Interviewer: The target is the DNA mimic protein DMP19 C-terminal domain-containing protein from Bradyrhizobium.

Target sequence: MRNADPDAFINTAIEVGSRALRDGRGIGALDADQRLVYLISEAEVLCDMEGIDSFLDRYFPQWMEETASAFAEVGAAEIAVALRAIDADTIHEDPLLDRANDLITSRAGYGYEAVRQAVERRLTKRSP

Starting minibinder sequence: RRRRRKERLIKVIQYLMERLPEAAYELSILKYAVEDGELSEEEEDEIFEILRDMYLEVYVKER

A model of the two together, with the target as the first chain:
């Protein structure tokens, strides 16, 4: 409880989320702290590998607000705004998608330590 | 956007070859298959998922 390991939690969340998807269970099986980590990692990985369309194909619209909130929580305010600008009316506007993609691939406003600290805060709340 | 998938897959493969030398043979086979240009969308999806698994290993180590 006092020595909770945010790095281990993050690695576990990525592993559990990947397994849930491979098993067809979806990320709704993750708890909210795991989903914060997983959605950020998925946005990073899919944008790095193929671009934001790959992320949107999997997570739009159901998980978009939770993803934007996760980025805001780790200090990535511009990413959060860019993701919130994407909705059913705007999802085909290349400039909006390119903007969000560029911000995510550059990790605008955050880095791993910010994610680690957000996780640490959440783990602290679990074990006051 | 999907029109650039081949280019993105090749870049990812090259990135992984630099970071996972133990997988270089498998990656070279995948690169050749992608460069051939004869893949169906389903085959590209399968290659993408293989590459994603490898990418996650590097991603976890290097973040």
């Amino acid at each position: 409880m006092r020595n909770a390991d945010p790095d281990a939690f993050i690695n576990t969340a990525i592993e559990v989320g990947s397994r849930a998807l491979r098993d067809g269970r979806g990320i709704g099986a993750l708890d909210a702290d795991q989903r914060l980590v997983y959605l950020i990692s998925e946005a990073e990985v899919l944008c790095d590998m193929e671009g934001i369309d790959s992320f949107l194909d999997r997570y739009f619209p159901q998980w978009m607000e939770e993803t934007a909130s996760a980025f805001a929580e780790v200090g990535a305010a511009e990413i959060a705004v860019a993701l919130r600008a994407i909705d059913a009316d705007t999802i085909h506007e290349d400039p909006l998608l390119d903007r969000a993609n560029d911000l995510i691939t550059s990790r605008a406003g955050y880095g791993y330590e910010a994610v680690r600290q957000a996780v640490e805060r959440r783990l602290t709340k679990r074990s006051p | 956007r999907r029109r650039r998938r081949k280019e993105r897959l090749i870049k990812v493969i090259q990135y992984l070859m630099e970071r996972l030398p133990e997988a270089a043979y498998e990656l070279s086979i995948l690169k050749y298959a992608v460069e051939d240009g004869e893949l169906s969308e389903e085959e590209e999806d399968e290659i993408f998922e293989i590459l994603r698994d490898m990418y996650l290993e590097v991603y976890v180590k290097e973040r």

Designer: None of these binders has been made or tested, so all structures and binding effects are predictions.

Interviewer: Tell me what p.Arg1Leu + p.Arg8Lys + p.Arg63Glu in the binder does to affinity for the target.

Designer: It lowers predicted affinity sharply. In the parent, N-terminal Arg1 forms salt bridges with target Asp53, Asp94 and Asp98. Arg8, in helix 1, hydrogen-bonds to the backbone of target Cys47, and C-terminal Arg63 to target Asn11 and Tyr112. The variant has no reliable placement. Losing positive charge against an acidic surface may explain that, but the mutations can't be separated.

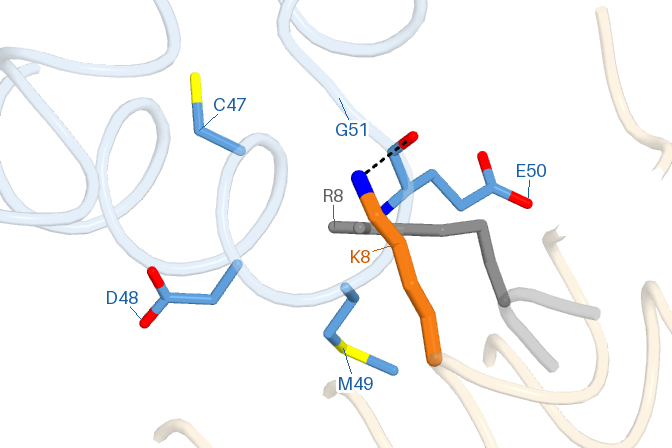
Position 8 in p.Arg8Lys near target Cys47 and Glu50, with the old side chain gray, the new one orange and target residues blue. Dashes in these pictures mark polar contacts in a single prediction; the text counts only contacts that most of the models share.

Interviewer: If p.Leu56Ala went into the binder, would the complex be more or less stable?

Designer: Much less stable, by prediction. Leu56, in helix 3, rests against target Val45, and with alanine no convincing complex forms. The methyl group is probably too small for that hydrophobic contact.

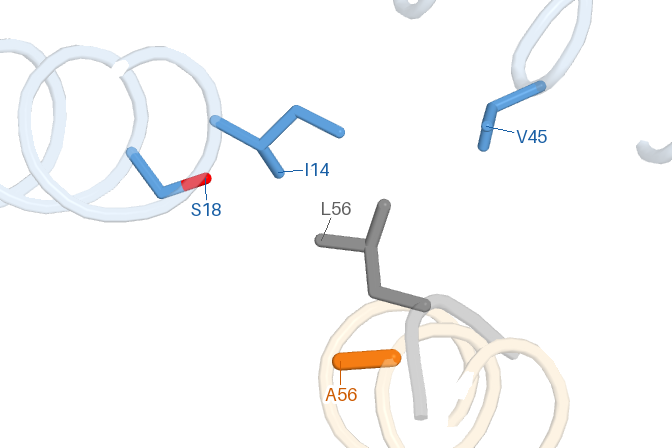
The p.Leu56Ala variant laid onto the parent's pose, near target Ile14, Ser18 and Val45.

Interviewer: Does the binder bind better with p.Arg5Ile + p.Phe48Tyr + p.Val60Gly?

Designer: No, it is predicted to bind far worse, with no dependable pose. In the parent, helix 1's Arg5 pairs with target Glu50. In helix 3, Phe48 lies against target Leu46, Met49 and Glu50, while Val60 grazes target Asn11 and Ile14. The lost charge, the added hydroxyl or a helix-loosening glycine could each contribute.

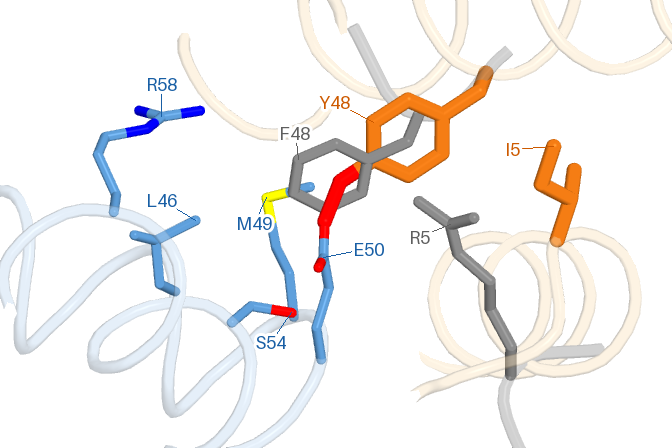
The p.Phe48Tyr and p.Arg5Ile sites with target Leu46, Met49 and Glu50.

Interviewer: What does p.Arg1Asp + p.Arg5Tyr + p.Arg52Gln do to affinity?

Designer: Modelled affinity falls steeply, and the binder shifts. Positions 1 and 5 lose their hold on the target. In helix 3, Arg52 has a salt bridge to target Glu42 and a hydrogen bond to target Tyr38, whereas glutamine keeps only the packing on target Met49. Binder Arg4 gains a bridge to target Asp98, apparently too little to offset those lost.

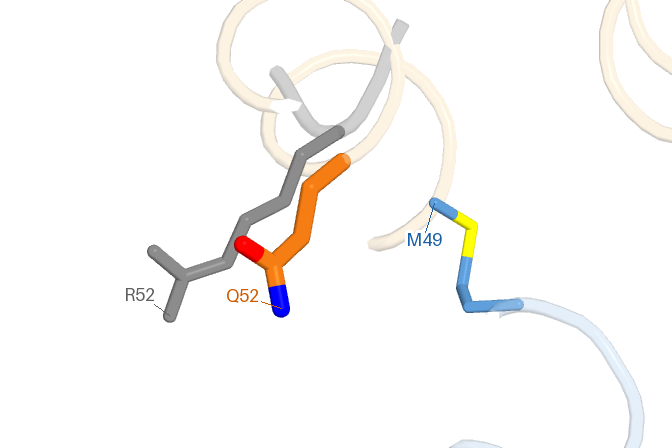
The p.Arg52Gln site beside target Met49, with the parent laid onto the new pose.

Interviewer: Would p.Glu44Tyr make the complex more or less stable?

Designer: More stable in the prediction, so this becomes the parent. The binder's Glu44, in helix 3, has no lasting target contact, but tyrosine hydrogen-bonds to target Glu50. Replacing an acid with a donor near that carboxylate plausibly outweighs two losses: binder Glu49's bridge to target Arg58 and binder Arg52's bond to target Tyr38.

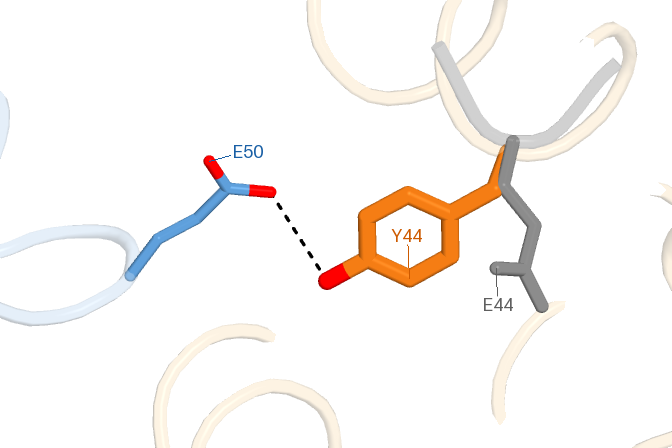
The p.Glu44Tyr site beside target Glu50.

Interviewer: Is binding better with p.Gln14Glu + p.Arg52Lys?

Designer: Yes, predicted binding improves, and both mutations carry forward. Position 14, in helix 1, makes no steady contact either way. Lys52 keeps the bridge to target Glu42 and extends its packing from target Met49 to Val45 and Leu46. Binder Arg8 also gains a bond to target Glu50's backbone. The slimmer lysine may fit better, though its effect isn't isolated.

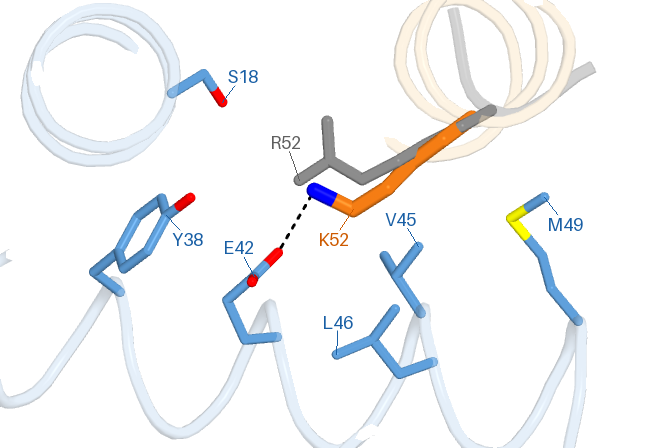
The p.Arg52Lys site with target Glu42, Val45, Leu46 and Met49.

Interviewer: Tell me what p.Arg1Asn + p.Arg8Lys + p.Leu56Ser does to affinity.

Designer: It lowers computed affinity. Asn1 gives up the bridges to the target's aspartates. Lys8 bonds to the backbone of target Cys47 instead of Glu50. Ser56 only brushes target Val45, though leucine's contacts are also light in this parent. The lost bridges are a plausible cause, among several.

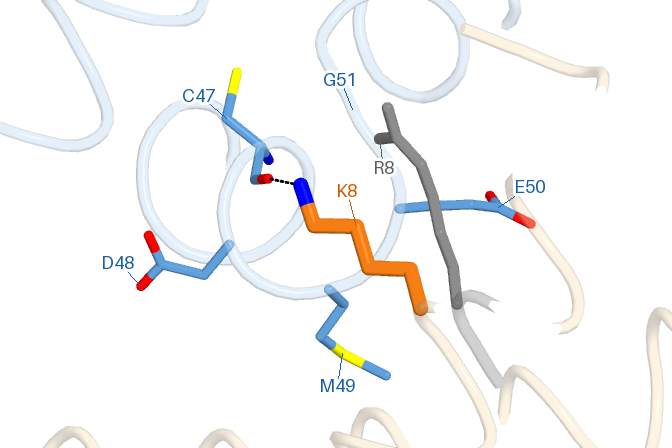
The p.Arg8Lys site with target Cys47, Met49 and Glu50.

Interviewer: With p.Phe48Ala, would the complex be more or less stable?

Designer: It is expected to be less stable. The ring covers target Leu46, Met49 and Glu50, while alanine hardly reaches the last two. Binder Tyr44 also loses its bond to target Glu50, and binder Arg63 its bond to target Tyr112. I infer that the ring both buries hydrophobic surface and steadies the interface.

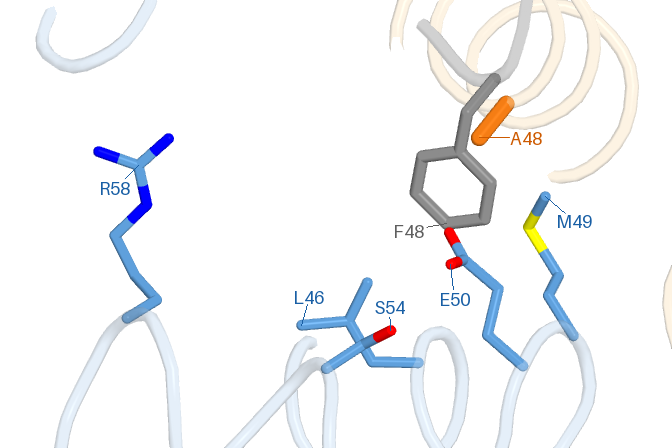
The p.Phe48Ala site with target Leu46, Met49 and Glu50.

Interviewer: Does p.Asp45Glu + p.Leu56Ile improve binding?

Designer: No, predicted binding is about the same, and the parent stays. Neither acid at binder position 45, in helix 3, engages the target. Ile56 sits against target Val45, suggesting that a similarly sized hydrophobe can replace leucine. Binder Arg63 loses its bond to target Tyr112 without evident cost.

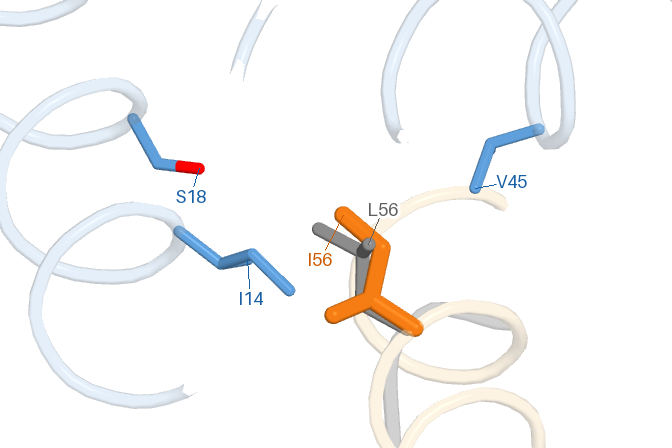
The p.Leu56Ile site with target Ile14, Ser18 and Val45.

Interviewer: What happens to affinity with p.Phe48Trp + p.Lys52Glu + p.Tyr55Phe?

Designer: It drops heavily in the model. Trp48 loses contact with target Leu46. Glu52 finds a bridge to target Arg58 but puts a negative charge beside target Glu42, lysine's partner. Phe55, in helix 3, keeps tyrosine's packing but lacks the hydroxyl that bonds to target Asp48. Binder Tyr44 also releases target Glu50, so the blame can't be assigned.

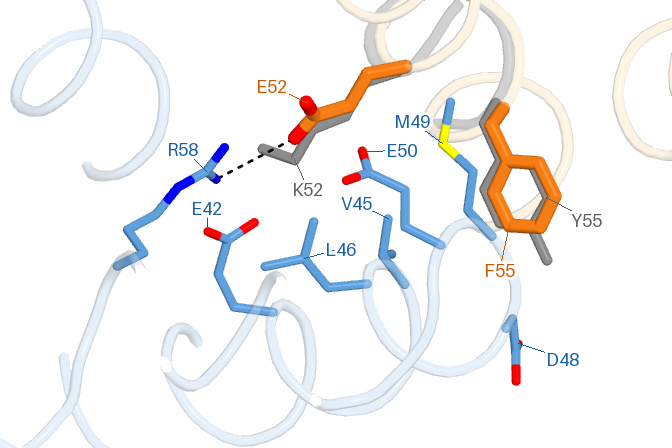
The p.Lys52Glu and p.Tyr55Phe sites with target Glu42, Asp48 and Arg58.

Interviewer: If p.Tyr44Arg + p.Leu56Pro went in, would the complex be more or less stable?

Designer: Far less stable, as modelled, with no trustworthy pose. Arginine could in principle replace tyrosine as a partner for target Glu50. Proline, however, lacks a backbone amide hydrogen and may distort helix 3 where leucine meets target Val45. That makes it a suspect, though neither mutation appears alone.

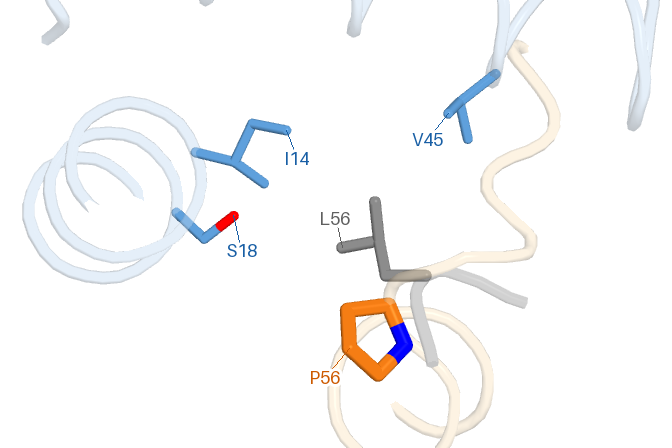
The p.Leu56Pro variant laid onto the parent's pose, near target Ile14, Ser18 and Val45.

Interviewer: Does the binder bind better with p.Phe48Val + p.Arg63Trp?

Designer: No, the prediction is much worse. Trp63 trades arginine's side-chain hydrogen bonds for packing on target Ile10, Glu44, Tyr112 and Val115, plus a backbone bond to Tyr112. But Val48 loses target Leu46 and Met49, binder Tyr44 loses its hydrogen bond, and binder Lys52 its salt bridge. New packing at the tail apparently can't make up for a disturbed center.

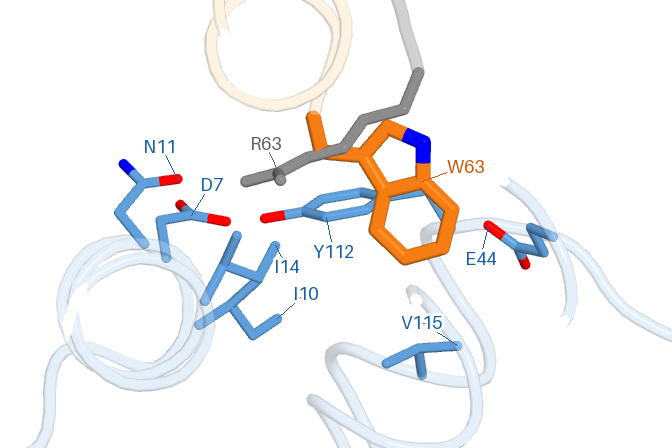
The p.Arg63Trp site with target Ile10, Glu44, Tyr112 and Val115.

Interviewer: Tell me what p.Arg1Asn alone does to affinity.

Designer: It lowers predicted affinity. Arginine bridges to target Asp53, Asp94 and Asp98, while the short, neutral asparagine just skims Asp53. Those charge pairs seem to matter in this parent, and their loss could account for the earlier decline with Asn1.

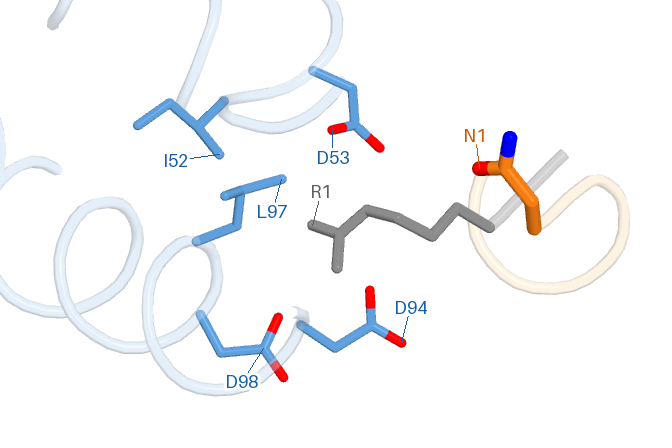
The p.Arg1Asn site with target Asp53, Asp94 and Asp98.

Interviewer: Would p.Glu7Lys + p.Arg19Glu + p.Val60Lys leave the complex more or less stable?

Designer: More stable, by computation, making this the new parent. Positions 7 and 19, in helix 1, have no steady target contact before or after. Where valine only grazes target Asn11, Lys60 forms a salt bridge with target Glu15. Binder Arg4 gains one with target Asp98, while binder Arg63 loses its bond to target Tyr112. The new bridges probably help, but credit belongs to the set.

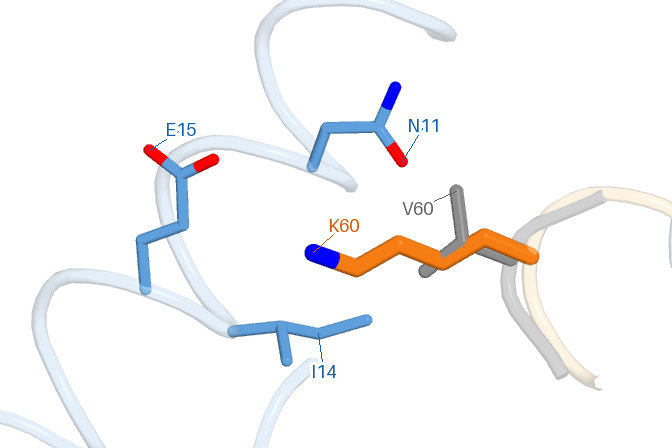
The p.Val60Lys site with target Asn11, Ile14 and Glu15.

Interviewer: Is binding better with p.Arg1Ser + p.Gly37Lys + p.Glu49Leu?

Designer: No, it is predicted to be about the same, so the parent stands. Ser1 loses the bridges to target Asp53 and Asp94 and a bond to target His92's backbone. Loop position 37 stays out of contact, and Leu49, in helix 3, drops faint contacts with target Arg22 and Arg58. The contacts don't explain this tolerance, though Arg4's bridge in this parent may make Arg1 less important.

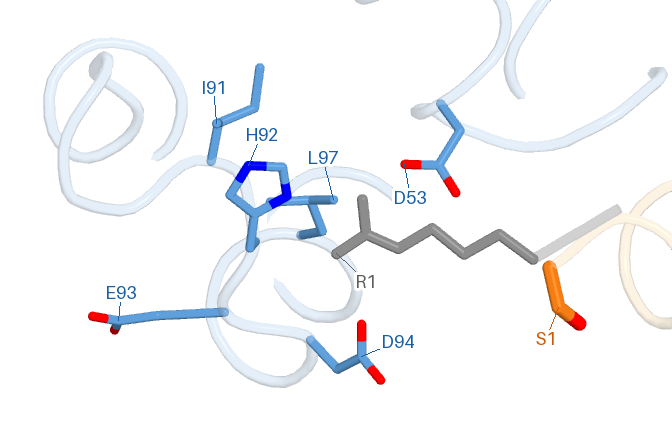
The p.Arg1Ser site with target Asp53, His92 and Asp94.

Interviewer: What does p.Arg1Leu + p.Lys52Glu do to affinity?

Designer: It greatly reduces expected affinity. Leu1 leaves the target's aspartates, and Glu52 loses both the bridge to target Glu42 and the packing on target Val45. Binder Arg4 switches from target Asp98 to Asp53, and binder Arg5 loosens. Since the serine design tolerates losing Arg1, I suspect the charge reversal at 52 more.

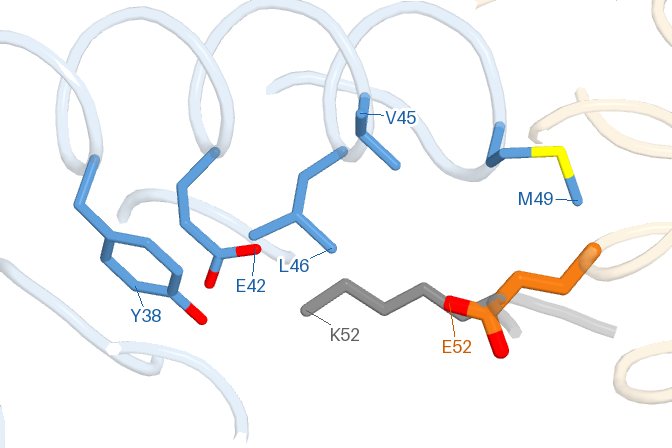
The p.Lys52Glu site with target Glu42, Val45 and Met49.

Interviewer: With p.Arg5Met + p.Gly37Lys + p.Asp45Glu, would the complex be more or less stable?

Designer: Less stable, in the model. Arg5 bridges to target Asp57 and bonds to target Asp53's backbone, whereas methionine only brushes target Glu50. Lys37 makes no lasting contact, and Glu45 grazes target Glu50. The binder shifts, gaining bridges through Arg1 and Arg3 but losing hydrogen bonds from Leu9 and Tyr44. The other mutations both appear in neutral designs, which points tentatively to Met5.

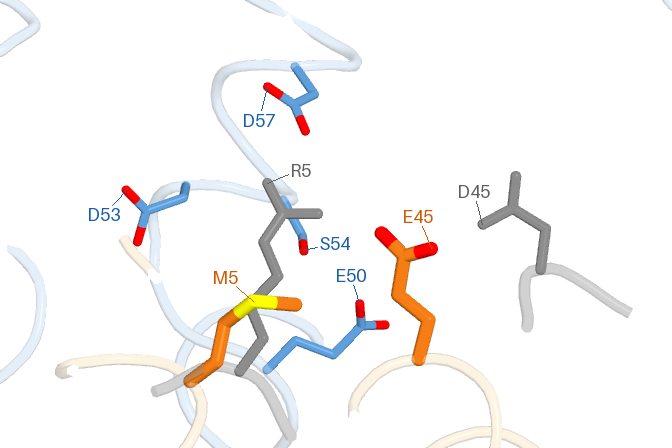
The p.Arg5Met and p.Asp45Glu sites with target Glu50, Asp53 and Asp57.

Interviewer: Does p.Glu49Asp improve binding?

Designer: No, computed binding is about the same, and the parent stays. Glutamate is only loosely near target Arg22 and Arg58, so the shorter aspartate probably loses little by falling out of reach.

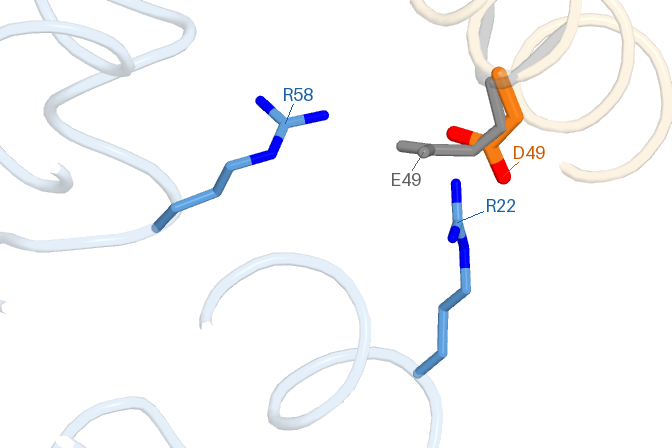
The p.Glu49Asp site with target Arg22 and Arg58.

Interviewer: Tell me what p.Arg5Lys + p.Arg8Lys + p.Leu51Ile does to affinity.

Designer: It leaves predicted affinity essentially unchanged, so the parent is kept. Lys5 retains the bridge to target Asp57, though not the backbone bond. Lys8 still lies against target Glu50 and bonds to target Cys47's backbone. Ile51, in helix 3, meets target Met49 more fully than leucine. Preserving charge and hydrophobic character seems sufficient here.

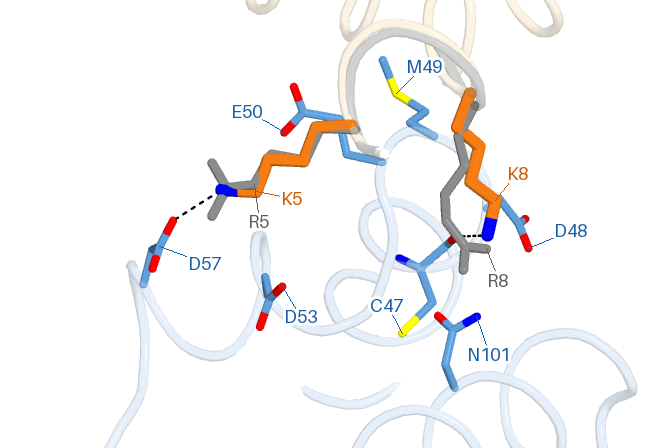
The p.Arg5Lys and p.Arg8Lys sites with target Cys47, Glu50 and Asp57.

Interviewer: Which design is best overall?

Designer: The one carrying p.Glu7Lys + p.Gln14Glu + p.Arg19Glu + p.Glu44Tyr + p.Arg52Lys + p.Val60Lys. It is predicted to bind far better than the start, with a confidently modelled interface.

Final sequence: RRRRRKKRLIKVIEYLMEELPEAAYELSILKYAVEDGELSEEEYDEIFEILKDMYLEVYKKER

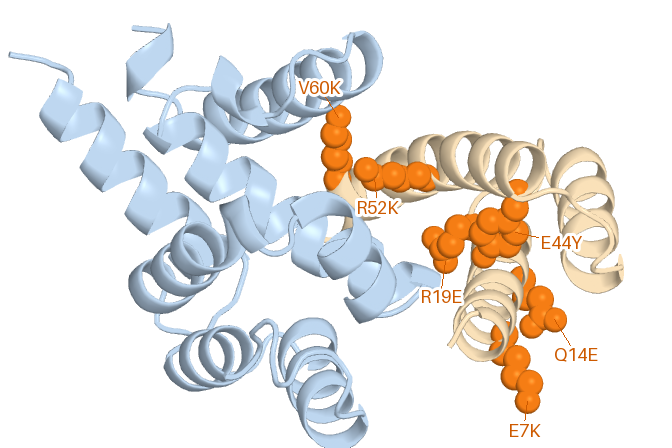
The final complex, with the target pale blue, the binder pale orange and side chains that differ from the start as orange spheres.

Interviewer: What does this target want from a binder?

Designer: The predictions favor hydrophobic cover for target Val45, Leu46 and Met49, surrounded by partners for the target's acids. Binder helix 3 supplies most of that cover, with phenylalanine at 48, tyrosine at 55 and 59, and leucine or isoleucine at 56. Helix 1 adds Leu9 and Val12. Binder Tyr44, Tyr55 and Tyr59 donate hydrogen bonds to target Glu50, Asp48 and Glu44, respectively.

They also favor lysine at 52 for target Glu42, lysine at 60 for target Glu15, and arginine or lysine at 5 and 8. Binder Arg1 and Arg4 pair with the target's aspartate cluster, although the need for Arg1 depends on context. Binder Asp53 pairs with target Arg22, and Arg63 holds target Asn11 and Tyr112.

They disfavor shrinking positions 48 or 56. With less certainty, because these mutations come in groups, they also disfavor proline in helix 3 and losing the positive charge at 5 or 52, especially to an acid facing target Glu42.